# Mutations in a nanobody designed against a RelE/ParE family toxin

The target is a type II toxin-antitoxin system RelE/ParE family toxin from an unclassified Sphingopyxis.

Target sequence: MTTASRPCGAKSRRASTVARPARSTGTASWNESSAPKAMRNITVRPAAEADIDNAADYTIEQWGIEQARHYIGDIRRAIERLAMDGLRHPKEADVLPGLRRARSGHHFIFYLIDDEQVDVIRVLHERRDATRQLKG

Starting nanobody, numbered sequentially along the chain: QVQLQESGGGSVQAGGSLRLSCVASGSFSRILSSDWYRQAPGKQRELVAGIISGLPPDYGDFVKGRFTISRDNAKNTVYLQMDSLKPEDTAVYYCAAFVGMGGGGHKRYWGHGTQVTVSS

Predicted starting complex, target first:
Amino acid sequence: MTTASRPCGAKSRRASTVARPARSTGTASWNESSAPKAMRNITVRPAAEADIDNAADYTIEQWGIEQARHYIGDIRRAIERLAMDGLRHPKEADVLPGLRRARSGHHFIFYLIDDEQVDVIRVLHERRDATRQLKG
Amino acid sequence: QVQLQESGGGSVQAGGSLRLSCVASGSFSRILSSDWYRQAPGKQRELVAGIISGLPPDYGDFVKGRFTISRDNAKNTVYLQMDSLKPEDTAVYYCAAFVGMGGGGHKRYWGHGTQVTVSS
Repeated sequence: MTTASRPCGAKSRRASTVARPARSTGTASWNESSAPKAMRNITVRPAAEADIDNAADYTIEQWGIEQARHYIGDIRRAIERLAMDGLRHPKEADVLPGLRRARSGHHFIFYLIDDEQVDVIRVLHERRDATRQLKG
Repeated sequence: QVQLQESGGGSVQAGGSLRLSCVASGSFSRILSSDWYRQAPGKQRELVAGIISGLPPDYGDFVKGRFTISRDNAKNTVYLQMDSLKPEDTAVYYCAAFVGMGGGGHKRYWGHGTQVTVSS
């Protein structure tokens, strides 16, 4: 039997908002024809928002508000990145047609994606059975 | 190749009710998600209610039990029953469908929108 992993000691990546937007002269050499396409809109469905709130409450209770801020922040940033990288994560067609998942820490972000939009439908701990949870 | 047509919008006094309908027609393999969004002037479009196939309905927090989404699969129609309407519900309401195409691809289609106006 695998021992449950401990989230203790996860490195805090505290600097993301203090990193200024790149003021690098590298953007001066950027060719606009190779610039990224417009990003997709992101909708986080109410069930996924509830999942995130539950993960936050659990993390606060177990490891305090500072750890929860970092852990949930990582989940939120992973969701935002799906606007650009959402087609690069594994498909989960056996669970639900069109479904994909992206990992953040010990959670999977389950979502649907098309050219315009990412729909985040659930955020489930890696130990939960996605098939049972996505059936309601 | 898929057309969505909303109907049922209009003007109503606060506290009243409206029922929106959205009929899907055209060429598609199956509808995986049927959703209602709304957009008021100067605001971002927001999910009102949605049905993903095989899952219970989802509702935006502002709905607070006042609206009910339902779907008639035989008619490819999704409904939004809106009760206890408030002036804050005034918006254009859009139907959206996430559709499986032949060959495993998926695409989202939007209706043209129907105006709902709730006056005090």

All structures and binding effects described here are computed predictions, not measurements.

Mutant 1. It would seem that L55G/Y59W leaves predicted affinity lower than that of the starting design. In the binder's CDR2, Leu55 packs against target Leu134, whereas Gly55 only grazes Leu134 and Lys135. Position 59 stays at the fringe of target Pro46 as either Tyr or Trp. The lost hydrophobic contact is the likelier cause, although the mutations are not tested separately. The starting design remains the current lead.

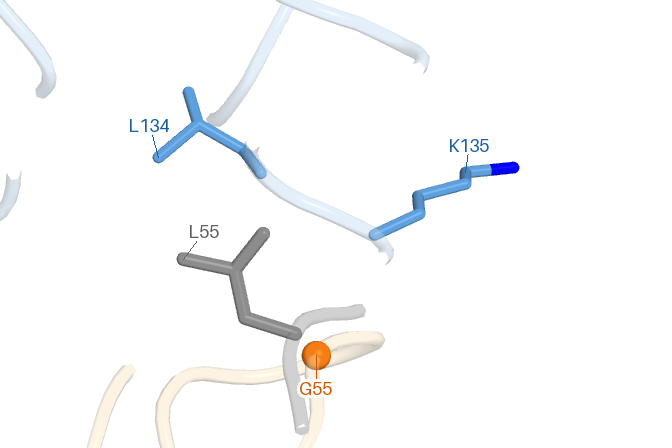
L55G near target Leu134 and Lys135, with the old side chain in gray, the new one in orange and target residues in blue. Each close-up shows one of several predicted models, with close polar atoms joined by dashes; the discussion ignores those that don't recur across predictions.

Mutant 2. The verdict on F98M/H106M is a probable loss in predicted affinity. In CDR3, Phe98 rests on target Leu112 and Ile113, while Met98 contacts Leu112 and Asp114 in a shifted pose. Met106 keeps the contact of His106 with target Gly98 and adds Leu112. A flexible chain may cover this stretch of target strand less well than a flat ring.

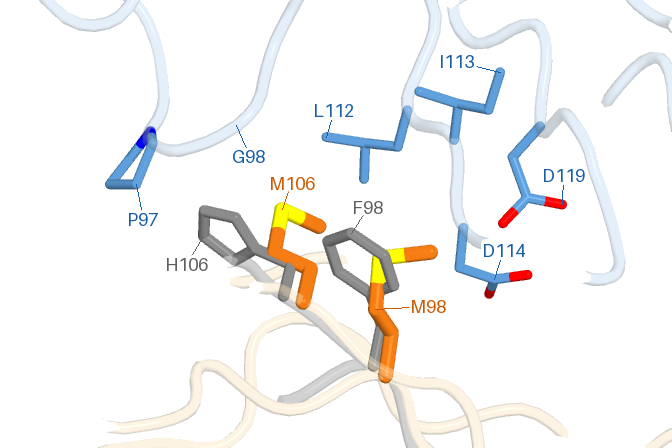
F98M/H106M with target Pro97, Gly98, Leu112, Ile113, Asp114 and Asp119.

Mutant 3. In models of the complex, L32Y/D35Q binds far less favorably than the current lead. In the lead's CDR1, Leu32 packs on target Pro97, and Asp35 forms a salt bridge with target Arg45 while lying near the like charge of Asp119. The mutant cannot be placed reliably, so its contacts are unknown. Added bulk at 32 and loss of the charge at 35 are both plausible causes.

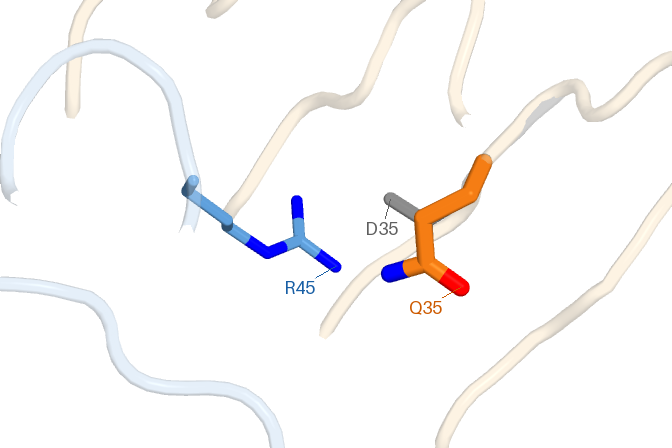
D35Q superposed on the earlier design's pose, beside target Arg45.

Mutant 4. Bearing G100D/H106F, the binder is predicted to bind more strongly. In CDR3, Gly100 has no stable contact, and Asp100 just reaches target Pro97. Phe106 extends the packing of His106 from target Gly98 to Pro97 as the pose shifts. A nonpolar ring plausibly suits this proline-glycine loop, but the contribution of Asp100 cannot be separated. Both mutations are carried forward in the new lead.

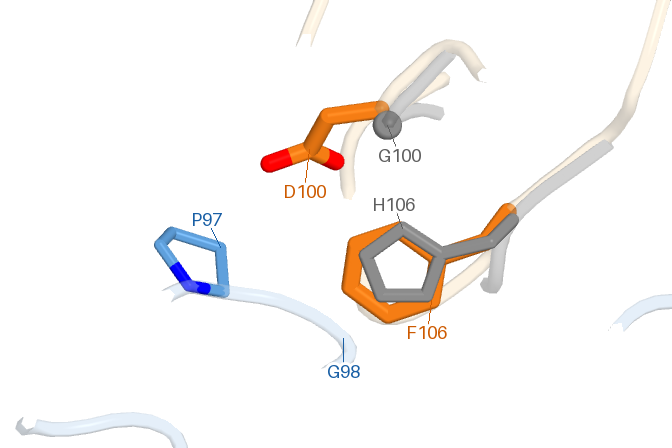
G100D/H106F at target Pro97 and Gly98, with the old binder superposed on the new pose.

Mutant 5. D35S/L55G appears to leave predicted affinity lower. Ser35 offers target Arg45 a hydrogen bond in place of the salt bridge, and Gly55 again gives up the packing on target Leu134. The pose moves, and binder Ile52 trades target Arg45 for Leu96. Either the weaker polar pairing or the missing leucine could account for the decline.

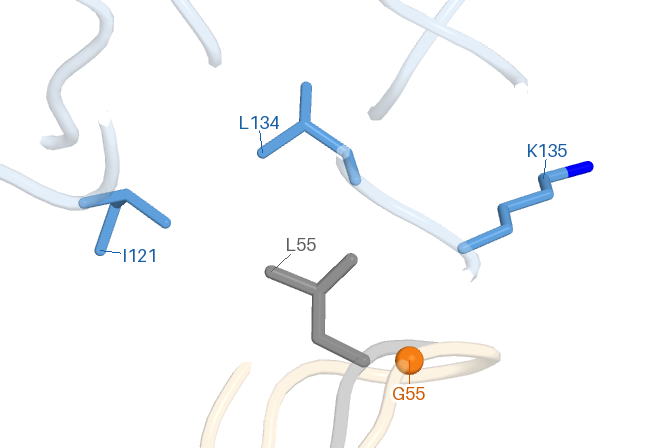
L55G with target Ile121, Leu134 and Lys135.

Mutant 6. For S33D/Y109H, the likely result is a large loss in predicted affinity. In CDR1, the hydrogen bond from Ser33 to target Arg45 becomes a salt bridge, but Asp33 also sits close to target Asp119. Position 109 in CDR3 makes no lasting contact before or after. The pose shifts, and binder Arg108 loses its salt bridge to target Asp114. With binder Asp35 already near Asp119, another carboxylate may cost more in repulsion than it gains from Arg45.

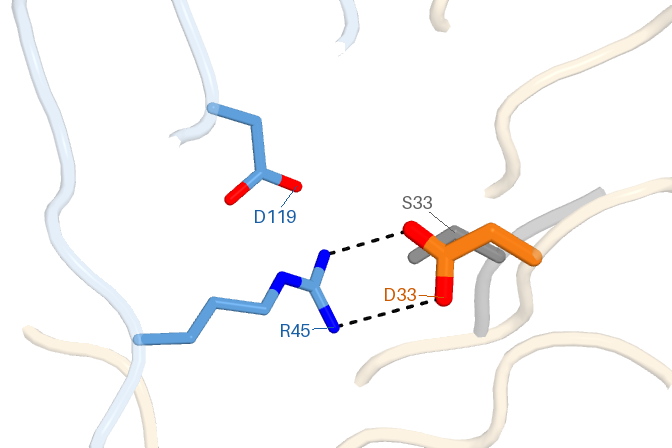
S33D with target Arg45 and Asp119.

Mutant 7. In the modelled complex, D35M/D58F binds far less favorably than the current lead. Methionine cannot reproduce the salt bridge from Asp35 to target Arg45. In CDR2, Asp58 packs on target Pro46 and hydrogen-bonds to the backbone of Ala47, a bond that a phenylalanine side chain cannot make. No dependable pose emerges, so the importance of these two polar anchors is only an inference.

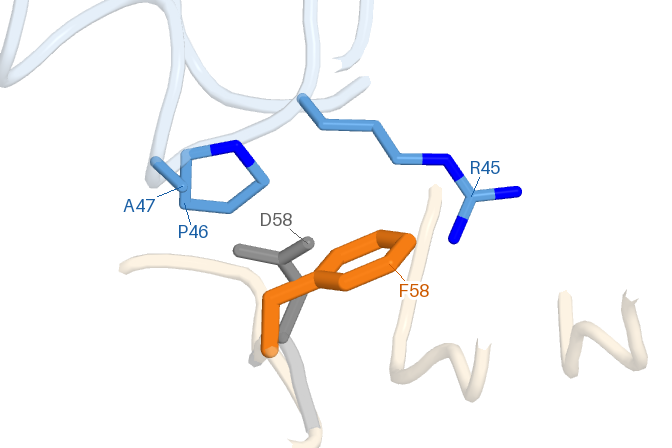
D58F superposed on the earlier design's pose, with target Arg45, Pro46 and Ala47.

Mutant 8. With R30N/G50P, the binder is expected to bind much less strongly. Arg30 in CDR1 brushes target Pro97, and Asn30 loses even that. In CDR2, Pro50 packs on target Arg45, which Gly50 hardly reaches, and the pose shifts. The contacts do not explain so large a drop, although proline may strain a backbone previously occupied by glycine.

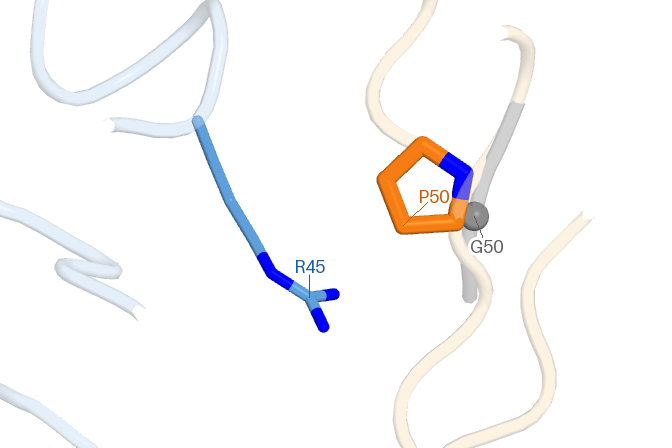
G50P beside target Arg45.

Mutant 9. It would seem that D58A/Y109E lowers predicted affinity. Ala58 still packs on target Pro46 but loses the hydrogen bond to the Ala47 backbone, while Glu109, like Tyr109, has no steady partner. In the altered pose, binder Arg108 gains packing on target Asp114, and framework Trp110 hydrogen-bonds to target Glu116. These additions apparently fall short of replacing the polar contact at 58.

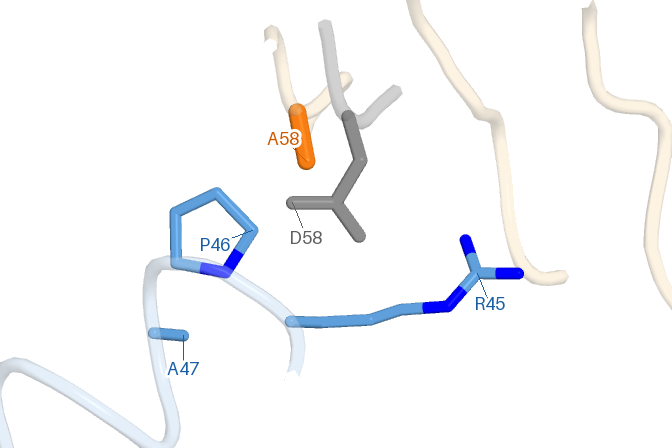
D58A with target Arg45, Pro46 and Ala47.

Mutant 10. The verdict on L32R/I52F is a probable large loss in predicted affinity. In the lead, Leu32 lies against target Pro97, and Ile52 in CDR2 packs on target Arg45 and Ile121. The mutant yields no trustworthy pose. Both replacements are larger, and Arg32 brings a charge to a nonpolar contact, so crowding at either site is a reasonable explanation.

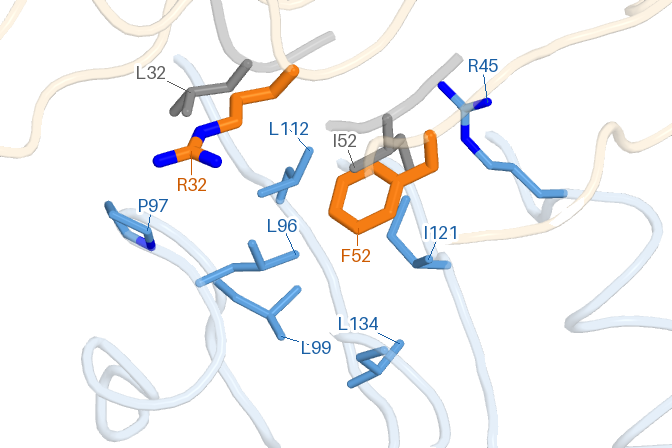
L32R/I52F with target Arg45, Leu96, Pro97, Leu99, Leu112, Ile121 and Leu134.

Mutant 11. In models of the complex, L32W/I52Y binds far less favorably than the current lead. Large rings replace the aliphatic side chains on target Pro97 and on Arg45 and Ile121, and again the binder cannot be placed with confidence. Together with mutants 3 and 10, this suggests limited room at one or both positions, even for uncharged residues.

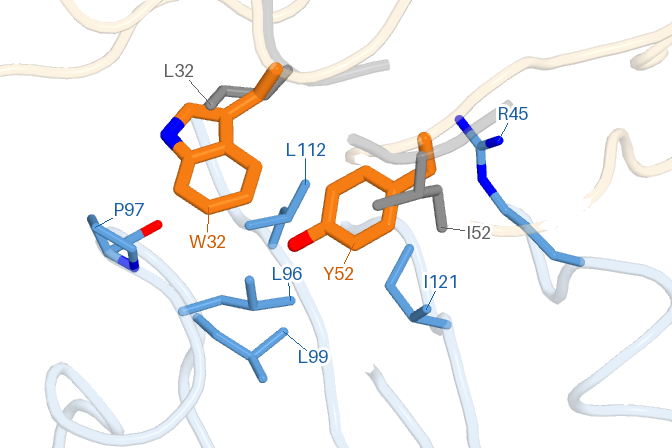
L32W/I52Y with target Arg45, Leu96, Pro97, Leu99, Leu112 and Ile121.

Mutant 12. Bearing I52V/G54D, the binder is predicted to bind more strongly. Val52 keeps the packing on target Arg45 and Ile121 with one carbon fewer. Nearby in CDR2, Gly54 skims target Leu134, Lys135 and Gly136, while Asp54 skims only Lys135. The pose shifts, and binder Arg108 loses its salt bridge to target Asp114. The contacts leave the gain unexplained, though an easier fit at 52 or a loose attraction to Lys135 may contribute. Both mutations enter the lead.

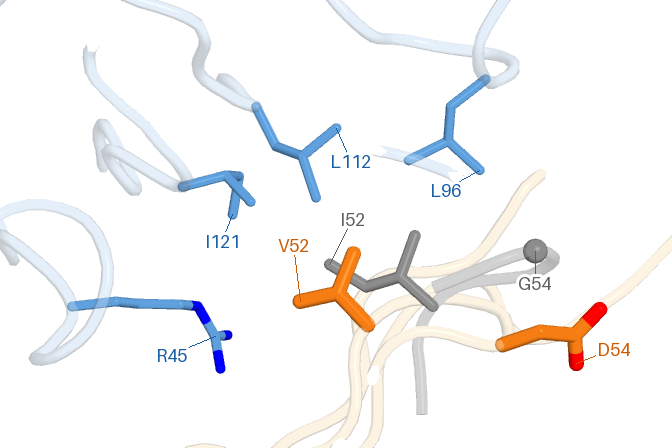
I52V/G54D with target Arg45, Leu96, Leu112 and Ile121.

Mutant 13. D100Y/R108V appears to leave predicted affinity far lower. Tyr100, like Asp100, makes only marginal contact with target Pro97. In CDR3, Val108 preserves the backbone hydrogen bond to target Asp114 and the packing on Gln117, but loses the salt bridge from Arg108 to Asp119. Framework Tyr37 also loses its hydrogen bond to target Gln117 as the pose moves. A positive charge at 108 seems worth keeping on this acidic patch, despite the nearby target Arg45.

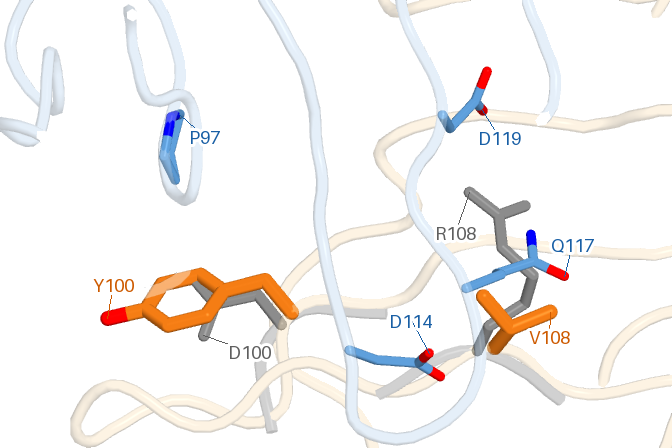
D100Y/R108V with target Pro97, Asp114, Gln117 and Asp119.

Mutant 14. For D100T/F106Y, the likely result is a loss in predicted affinity. Thr100 remains at the edge of target Pro97. Tyr106 keeps the packing on target Pro97 and Gly98 and adds a hydrogen bond to the Gly98 backbone, in a shifted pose. The contacts alone do not account for the loss, which could reflect the cost of desolvating the hydroxyl or the removal of Asp100.

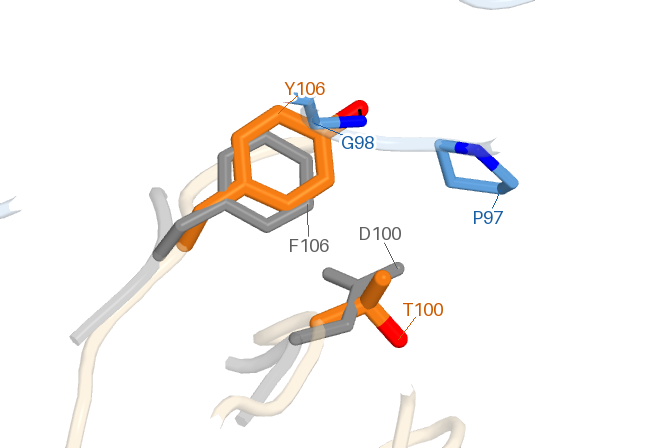
D100T/F106Y with target Pro97 and Gly98.

Mutant 15. In the modelled complex, D35E/Y59F binds less favorably than the current lead. Glu35 keeps the salt bridge to target Arg45 and adds packing against it, while remaining close to Asp119. Phe59 is as peripheral to target Pro46 as Tyr59. Binder Asp58 gains a salt bridge to Arg45 as the pose adjusts. No lost contact explains the decline, so the length of the acid at 35 may matter as well as its charge.

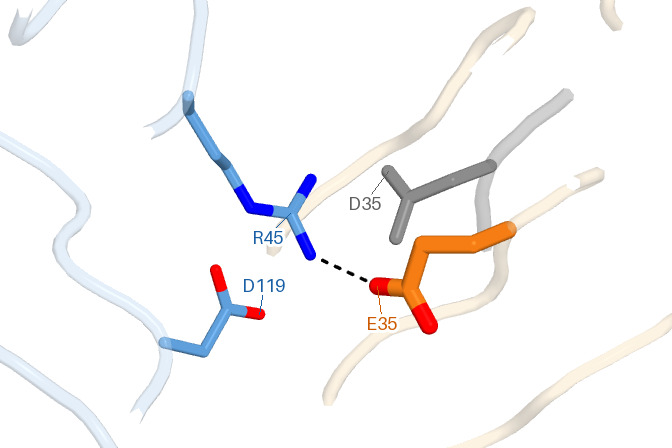
D35E with target Arg45 and Asp119.

Mutant 16. With L32V/F98W, the binder is expected to bind more strongly. Val32 packs on target Leu96 as well as Pro97. Trp98 retains target Leu112 and Ile113, extends to Asp114, Gln117 and Asp119, and hydrogen-bonds to Asp119. Elsewhere, binder Arg30, Leu47 and Asp58 gain packing on target Pro97, Pro46 and Ala47, respectively, while Tyr37 loses its hydrogen bond to Gln117. An indole, with its broad face and NH donor, plausibly suits this partly nonpolar, partly acidic surface, but either mutation may contribute. Both are carried forward.

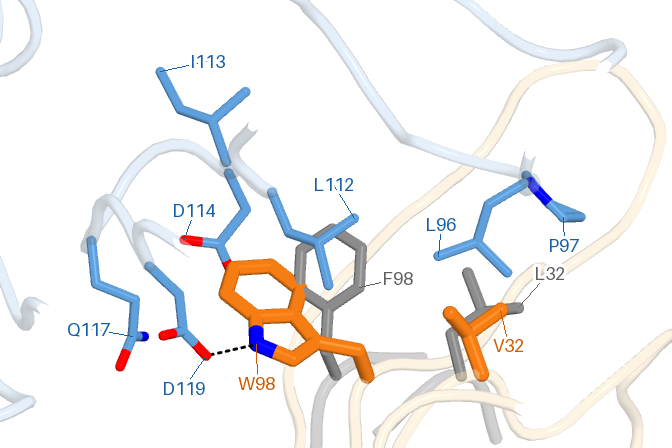
L32V/F98W with target Leu96, Pro97, Leu112, Ile113, Asp114, Gln117 and Asp119.

Mutant 17. It would seem that S33R/D100R leaves predicted affinity far lower. In the lead, Ser33 lightly contacts target Arg45, and Asp100 now packs on target Pro97. No reliable pose is found for the mutant. Arg33 would put a long, positive side chain next to Arg45, so repulsion or crowding is plausible, and the loss of Asp100 may add to it.

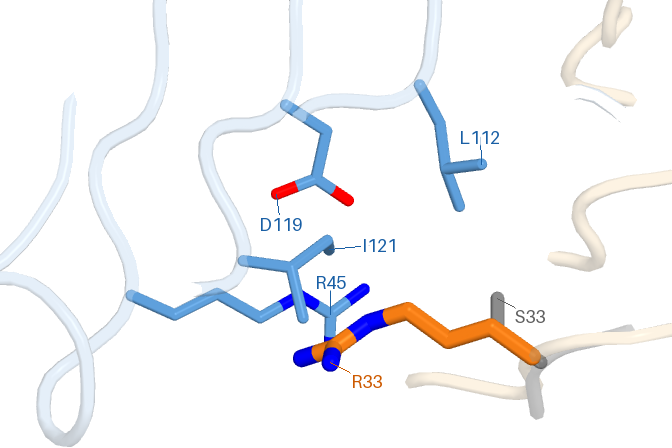
S33R superposed on the earlier design's pose, with target Arg45, Leu112, Asp119 and Ile121.

The best design is mutant 16, which carries L32V/I52V/G54D/F98W/G100D/H106F. Its interface is modelled with confidence, and it is predicted to bind far more favorably than the starting design.

Final sequence: QVQLQESGGGSVQAGGSLRLSCVASGSFSRIVSSDWYRQAPGKQRELVAGIVSDLPPDYGDFVKGRFTISRDNAKNTVYLQMDSLKPEDTAVYYCAAWVDMGGGGFKRYWGHGTQVTVSS

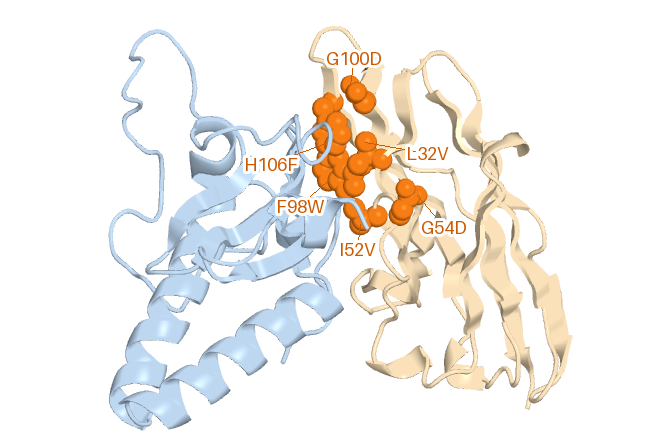
The final complex, with the target in pale blue, the binder in pale orange and side chains that differ from the start as orange spheres.

Because the mutations come in pairs, the preferences at individual positions are inferences. Against this target, the predictions favor compact aliphatic residues at binder positions 32 and 52, with valine on target Leu96 and Pro97 and on target Arg45 and Ile121. They favor rings in CDR3, with Trp98 across the target surface from Leu112 to Asp119 and Phe106 on target Pro97, Gly98 and Leu112. Binder Leu55 supplies a further hydrophobic contact with target Leu134.

The favored polar anchors are binder Asp35 paired with target Arg45, Asp58 bonded to the backbone of target Ala47, and Arg108 paired with target Asp119. Aspartates at 54 and 100 accompany predicted gains, although their roles are unclear.

The predictions argue against bulky residues at 32 and 52, glycine at 55, and replacement of any of the three polar anchors, even by glutamate at 35. They also disfavor either charge at 33, close to the oppositely charged target Arg45 and Asp119, and possibly proline at 50. An added salt bridge or hydrogen bond does not by itself ensure higher predicted affinity.